Client: My target is a hydrogenase maturation protease from Actinomycetes: MHVPARIAVIGVGNEYRRDDGVGWAVVSRMSERARSRPLPGETILTACDGDPARLISMWEDTHLTIVVDAAHAHPAHPGRVHRLQLEGDQPWQTGSETSSHGLGLGDAVKLARVLDRLPRQLVVFAVECAETGLGSGLSQQVSDVVEPLAKRIEEEIEHAVVRAISG

The starting design is a 76-residue minibinder: SRALARVLRDSTEEDLQRYAFNLLSYIAFRGPGVPREAIRVAREVLSALPGLREFEDRLVREGHYGLYNIVRRIMA

Co-folded model of the target and the binder:
């Protein structure tokens, strides 16, 4: 008997601050793609603003949660993507120059760890930003990443489903 | 738990207040279905706050009356 993998992809961001909308854009693109090529397992695509209570409620029953968020680095290389995975019980350090929304995610991880409400696996894709002032729309450098990152995340999901069946 | 002990040991007062706020928000969000562990952790965190009264006053001042009521129920 096969137990379906429960997977969440959460786009974290603020669509009114230019490149801070990249997480939502990636999830939106994945939703569009899923209309013609459904995702495996019980995959949920959603967006949020990074509130810790909401993040925990979305991820606490998943085998895999993938978060897509903006990163702020100095110096910035806009469109560069970092993949981070939660490592055992190591402290998840946020508040660095690599994310403007990392405080919410770090706070959520810290709280979820104490409550034993972490997903089995947590992966974060952080996209470096060019522009985060007020306004809508992504810069070209960040916009160009949306499609390839959506495909990359679909591969992560496919691999996770295979591992769940094998395990 | 060991994770809670690390939070209590390693947090600044500001960080611990933020942690408490997020925890109370989670309790409020979950409502009647909230795990008992969340309530137990909240009692420990609130008991460890050096400025619990100041934290309560902030909740009221900033309009978080529902969270204030949760604190009063937990610490009663």
């Amino acid at each position: 008997m096969h137990v379906p993998a429960r997977i969440a992809v959460i786009g974290v961001g603020n669509e009114y601050r230019r490149d801070d909308g990249v997480g939502w854009a990636v999830v939106s693109r994945m939703s569009e793609r899923a209309r013609s090529r459904p995702l495996p397992g019980e995959t949920i695509l959603t967006a949020c603003d990074g509130d810790p209570a909401r993040l925990i409620s979305m991820w606490e029953d998943t085998h895999l949660t993938i978060v897509v968020d903006a990163a702020h680095a100095h110096p910035a290389h806009p469109g560069r993507v970092h993949r981070l995975q939660l490592e055992g019980d190591q402290p998840w350090q946020t508040g660095s120059e690599t994310s403007s929304h990392g405080l919410g995610l770090g706070d959520a991880v810290k709280l979820a760890r104490v409550l034993d409400r972490l997903p089995r696996q947590l992966v974060v894709f952080a996209v470096e930003c060019a522009e985060t002032g007020l306004g809508s729309g992504l810069s070209q450098q960040v916009s160009d990443v949306v499609e390839p990152l959506a495909k990359r995340i679909e591969e992560e999901i496919e691999h996770a489903v295979v591992r769940a069946i094998s395990g | 738990s060991r994770a809670l002990a690390r939070v209590l040991r390693d947090s600044t007062e500001e960080d611990l207040q933020r942690y408490a706020f997020n925890l109370l928000s989670y309790i409020a969000f979950r409502g009647p279905g909230v795990p008992r562990e969340a309530i137990r952790v909240a009692r420990e965190v609130l008991s460890a706050l050096p400025g619990l009264r100041e934290f309560e006053d902030r909740l009221v001042r900033e309009g978080h009356y529902g969270l204030y009521n949760i604190v009063r129920r937990i610490m009663a």

How does it sit on the target?

Consultant: Nothing here comes from an assay; the structures and all effects on binding are a model's predictions. The binder's second helix lays Y19, N22, L23, Y26 and F29 across a largely nonpolar target patch that includes P52, A53, I56, L111, V114 and L115. On either side, binder R18 and R30 form salt bridges with target D107 and E60, respectively. The binder also makes contact through A3, L4 and V7 in its first helix, P35 in a loop and V41 in its third helix.

Client: Let's compare each step with the template, meaning the best design so far. What does R to Y at position 18 do?

Consultant: Predicted affinity falls sharply. Tyrosine cannot reproduce the arginine's salt bridge with target D107, which may be part of the reason. The model cannot place this variant reliably, so its new contacts are unknown.

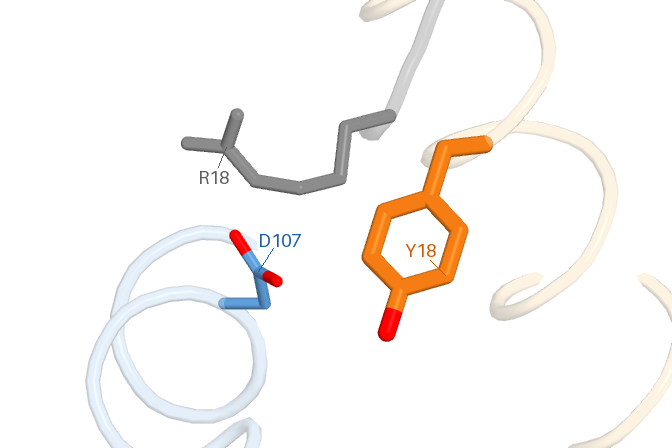
R to Y at position 18 beside target D107, with the old side chain gray, the new one orange and target residues blue. In every panel, a dashed line is a polar contact in that particular model; a bond that most other predictions lack is treated as absent in the text.

Client: And Y to M at position 26?

Consultant: It is far inferior by the score, with no dependable binding arrangement. The tyrosine rests against target A53, I56 and L115 and hydrogen-bonds to E60. Methionine is hydrophobic but has neither the broad ring nor the hydroxyl.

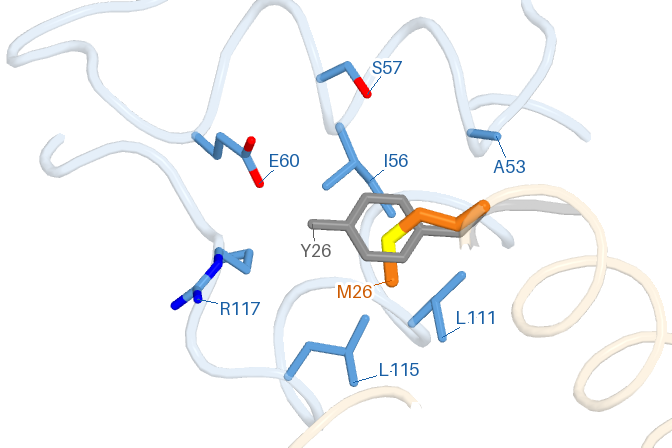
Y to M at position 26, overlaid on the template's pose near target A53, I56, E60 and L115.

Client: What about V to D at position 7, in the first helix?

Consultant: Predicted affinity falls. Valine leans on target K110, whereas aspartate finds no lasting partner despite its complementary charge. Binder A3 also loses target R113 and V114, suggesting that this helix sits less snugly.

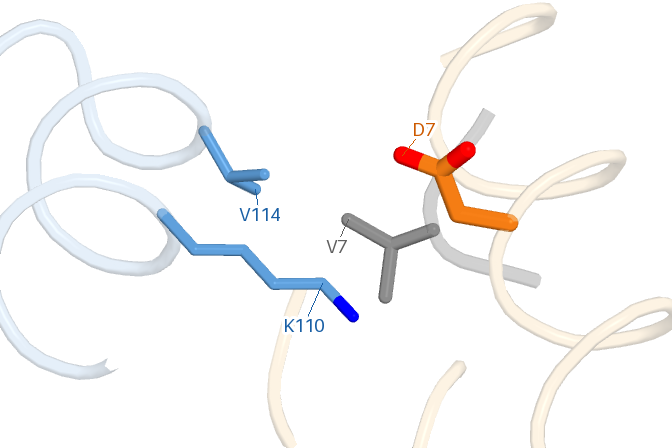
V to D at position 7, with target K110 and V114.

Client: How does L to M at position 23 fare?

Consultant: Predicted affinity falls a long way, and the binder's placement becomes uncertain. Leucine nestles against target L111 and L115, and a longer, more flexible methionine may fit them less well.

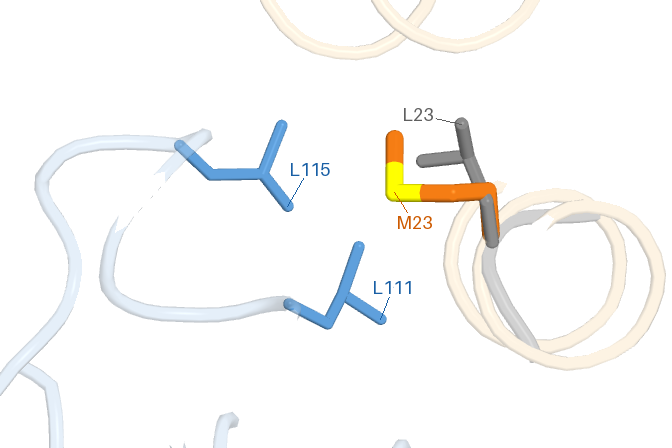
L to M at position 23, overlaid on the template's pose beside target L111 and L115.

Client: What follows from Y to Q at position 19?

Consultant: The variant is far inferior by the score. The tyrosine covers target K110, L111 and V114, and a smaller, polar glutamine probably cannot replace that surface. No trustworthy complex emerges to show where it goes.

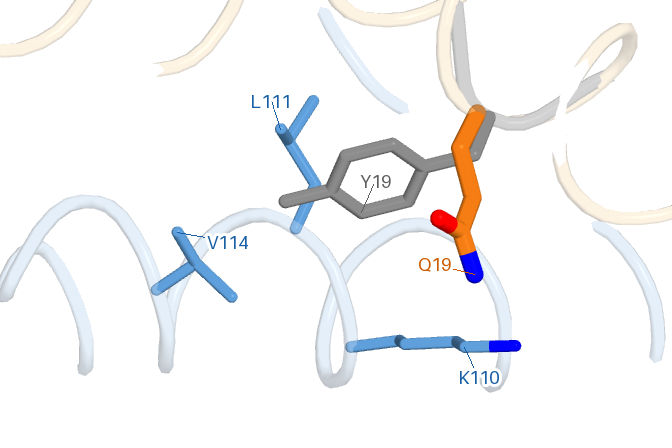
Y to Q at position 19, superimposed on the template's pose with target K110, L111 and V114.

Client: And Y to E at position 26?

Consultant: There is a large fall in predicted affinity, and the model settles on no clear pose. The ring's packing is gone, and a negative charge would probably be unwelcome near target E60, the tyrosine's hydrogen-bond partner.

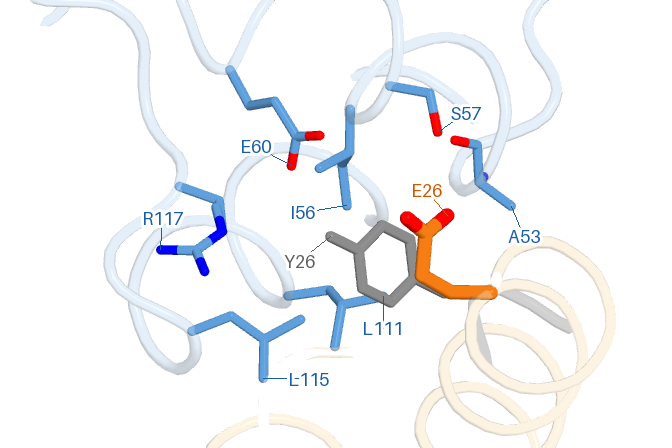
Y to E at position 26, laid onto the template's pose near target A53, I56, E60 and L115.

Client: What does E to R at position 37, in the third helix, do?

Consultant: Predicted affinity rises, and this variant replaces the starting design as the template. Glutamate only grazes target L115, while arginine packs against it. Its longer hydrocarbon stem plausibly reaches the leucine while leaving the charged tip exposed.

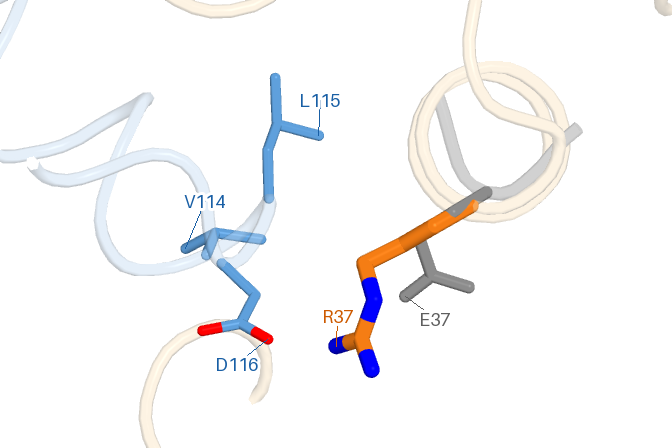
E to R at position 37, with target V114, L115 and D116.

Client: On that template, what about Y to Q at position 26?

Consultant: By the score it is far inferior, and its docking is unresolved. Glutamine could in principle hydrogen-bond to target E60, so the result suggests that the ring's packing against target A53, I56 and L115 matters.

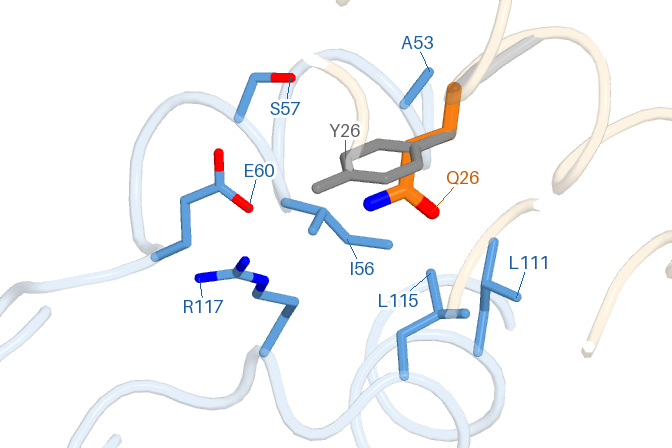
Y to Q at position 26, overlaid on the template's pose near target A53, I56, E60 and L115.

Client: How about L to H at position 4?

Consultant: Predicted affinity falls. Both side chains touch target V114, and binder R18 even gains packing against target D107, so the contacts don't explain the loss. The more polar histidine may simply suit a valine less well.

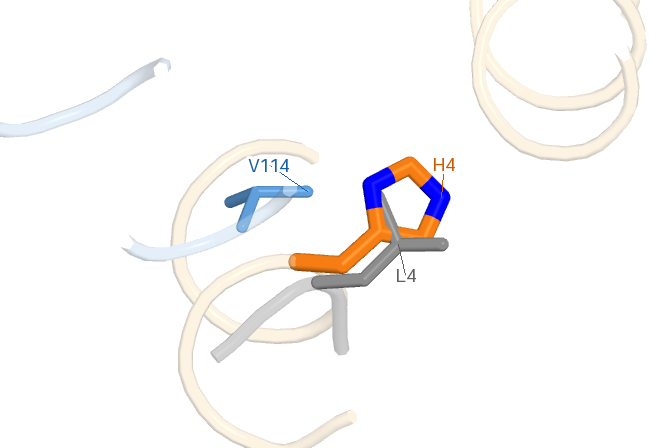
L to H at position 4, beside target V114.

Client: And R to E at position 30?

Consultant: That mutation is inferior by the score. Arginine pairs with target E60, although it lies near the target's positive R117. Glutamate gains a hydrogen bond to target S57 but puts a like charge beside E60, apparently a poor trade for the salt bridge.

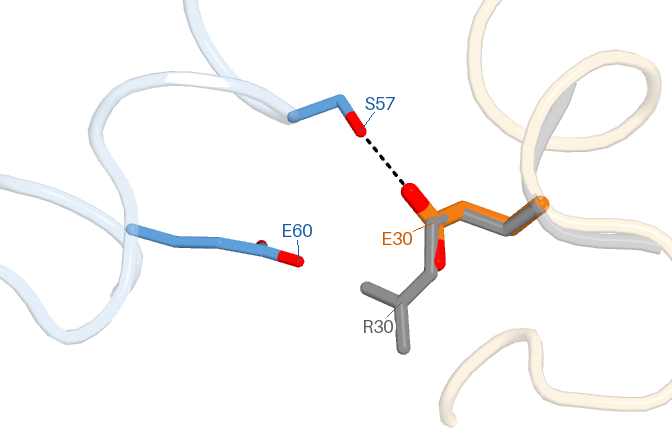
R to E at position 30, with target S57 and E60.

Client: What does R to Y at position 18 do now that the binder carries R37?

Consultant: Predicted affinity falls. This time the tyrosine is modelled lying against target D107, but the salt bridge is gone, and binder Y26 loses target A53. Packing seems not to replace the charge pair.

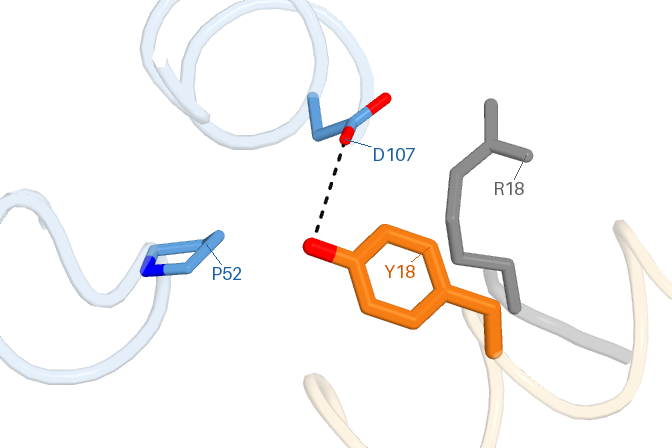
R to Y at position 18, with target P52 and D107.

Client: What comes of L to E at position 23?

Consultant: A steep fall in predicted affinity, with no reliable placement. Taking the leucine's spot would press a charge against target L111 and L115, which offer nothing to make up for the water it would shed.

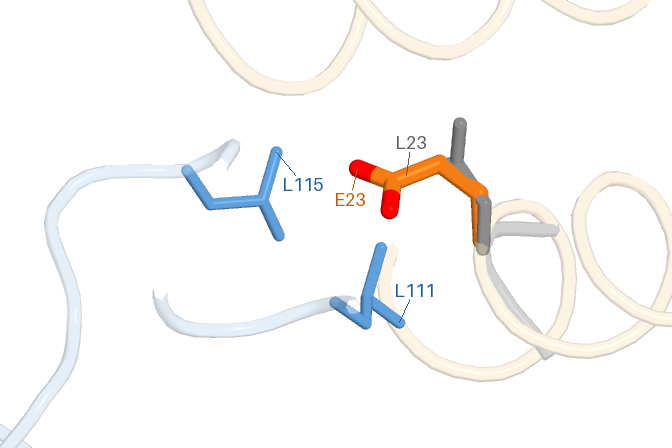
L to E at position 23, laid onto the template's pose beside target L111 and L115.

Client: And L to F at position 23?

Consultant: It is far inferior by the score. Phenylalanine keeps target L111 and L115 and adds V114. Binder Y19 gains a hydrogen bond to target K110 and binder N22 reaches target L111, while binder Y26 loses target A53. These contacts don't readily explain so large a drop, though the bulky ring may disturb the helix's fit.

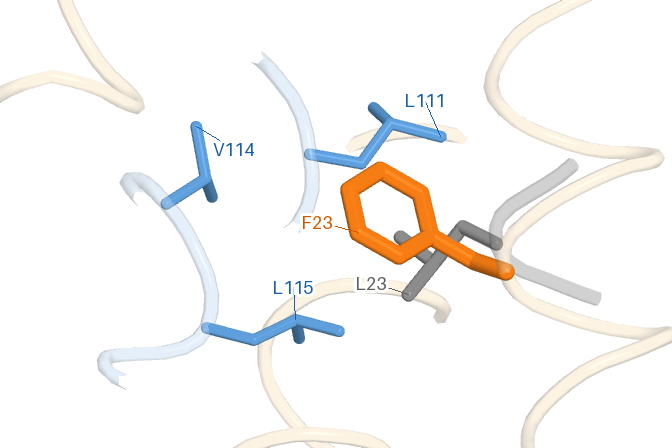
L to F at position 23, with target L111, V114 and L115.

Client: How does N to S at position 22 compare?

Consultant: Predicted affinity falls at this step. Asparagine rests on target P52, whereas serine only brushes P52, A53 and L111, probably because it is too short to fill the space.

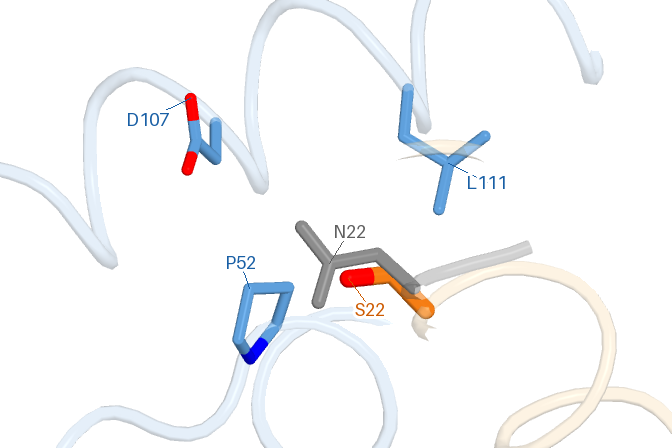
N to S at position 22, with target P52, D107 and L111.

Client: What about Y to F at position 19?

Consultant: It is superior by the score and joins R37 in the template. Just before this step, the tyrosine contacts target K110 and L111; phenylalanine covers both and V114 as well. Dropping the hydroxyl may let the ring settle better on this nonpolar surface.

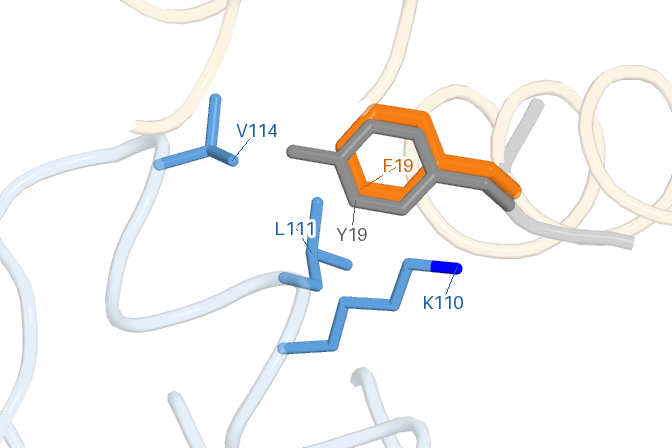
Y to F at position 19, with target K110, L111 and V114.

Client: And F to L at position 29?

Consultant: Predicted affinity rises, so the template takes this mutation too. Phenylalanine lies against target S57, while leucine meets target A53 and R54. The smaller, branched side chain perhaps fits better against the alanine's methyl group and the arginine's stem.

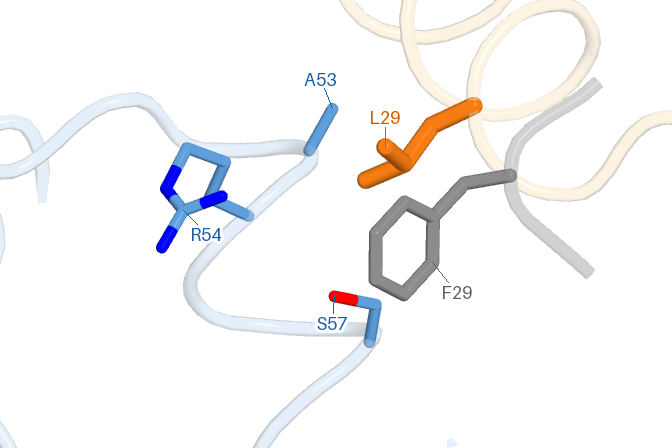
F to L at position 29, with target A53, R54 and S57.

Client: With those in place, what does L to E at position 23 do?

Consultant: Predicted affinity falls heavily, again without a credible pose. The likely cause remains a charge where leucine meets target L111 and L115, and the mutations elsewhere do not rescue it.

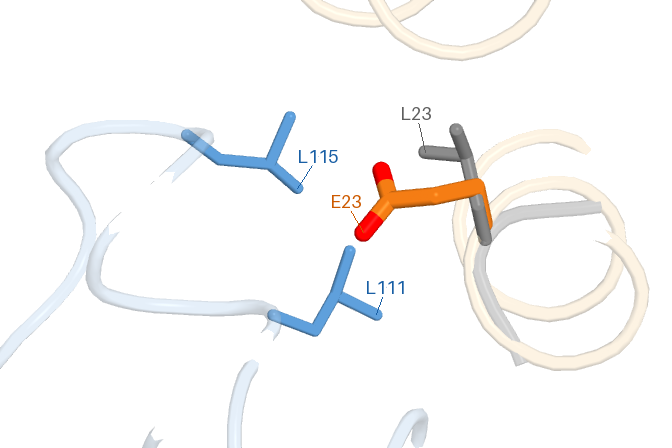
L to E at position 23, superimposed on the template's pose with target L111 and L115.

Client: And L to V at position 23?

Consultant: Predicted affinity is about level, and the template keeps its leucine. Valine holds on to target L111 but no longer reaches L115. A smaller, branched hydrophobic residue seems tolerable here.

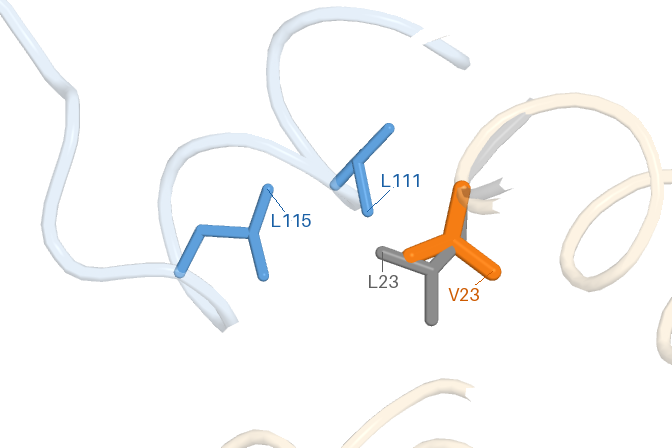
L to V at position 23, beside target L111 and L115.

Client: Which design comes out best overall?

Consultant: The one combining E to R at position 37, Y to F at position 19 and F to L at position 29: SRALARVLRDSTEEDLQRFAFNLLSYIALRGPGVPRRAIRVAREVLSALPGLREFEDRLVREGHYGLYNIVRRIMA

It is far superior to the start by the score, and its interface is predicted with confidence. In this complex, binder R37 also hydrogen-bonds to the backbone of target V114.

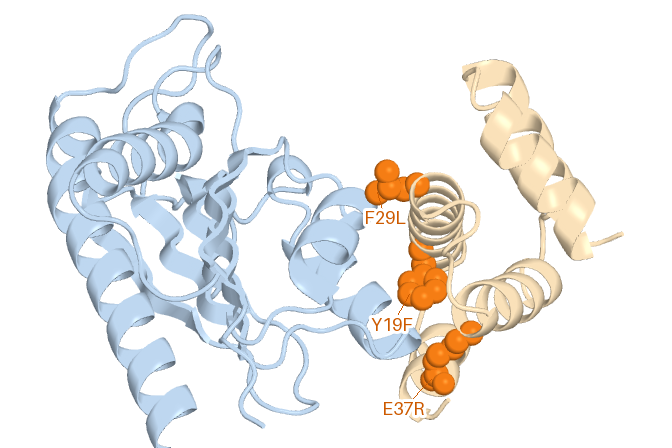
The whole final complex, with the target pale blue, the binder pale orange and the side chains that differ from the start as orange spheres.

Client: So what does this target want from a binder?

Consultant: The predictions favor a closely fitted nonpolar face over target L111, V114 and L115. On the binder, that means phenylalanine at position 19 and leucine or valine at 23, supported by L4 and V7. Tyrosine is preferred at 26, where it spans target A53, I56 and L115 and hydrogen-bonds to E60. Nearby, the binder does better with asparagine than serine at 22, and with leucine than phenylalanine at 29. Around the edge, the predictions favor arginines at 18 and 30 to pair with target D107 and E60, and at 37 to reach target L115.

They disfavor methionine, phenylalanine or glutamate at binder position 23, removing the ring at 19 or 26, polar replacements at 4 or 7, and giving up either salt bridge. Shape and chemistry appear to count for more than simply touching additional target residues.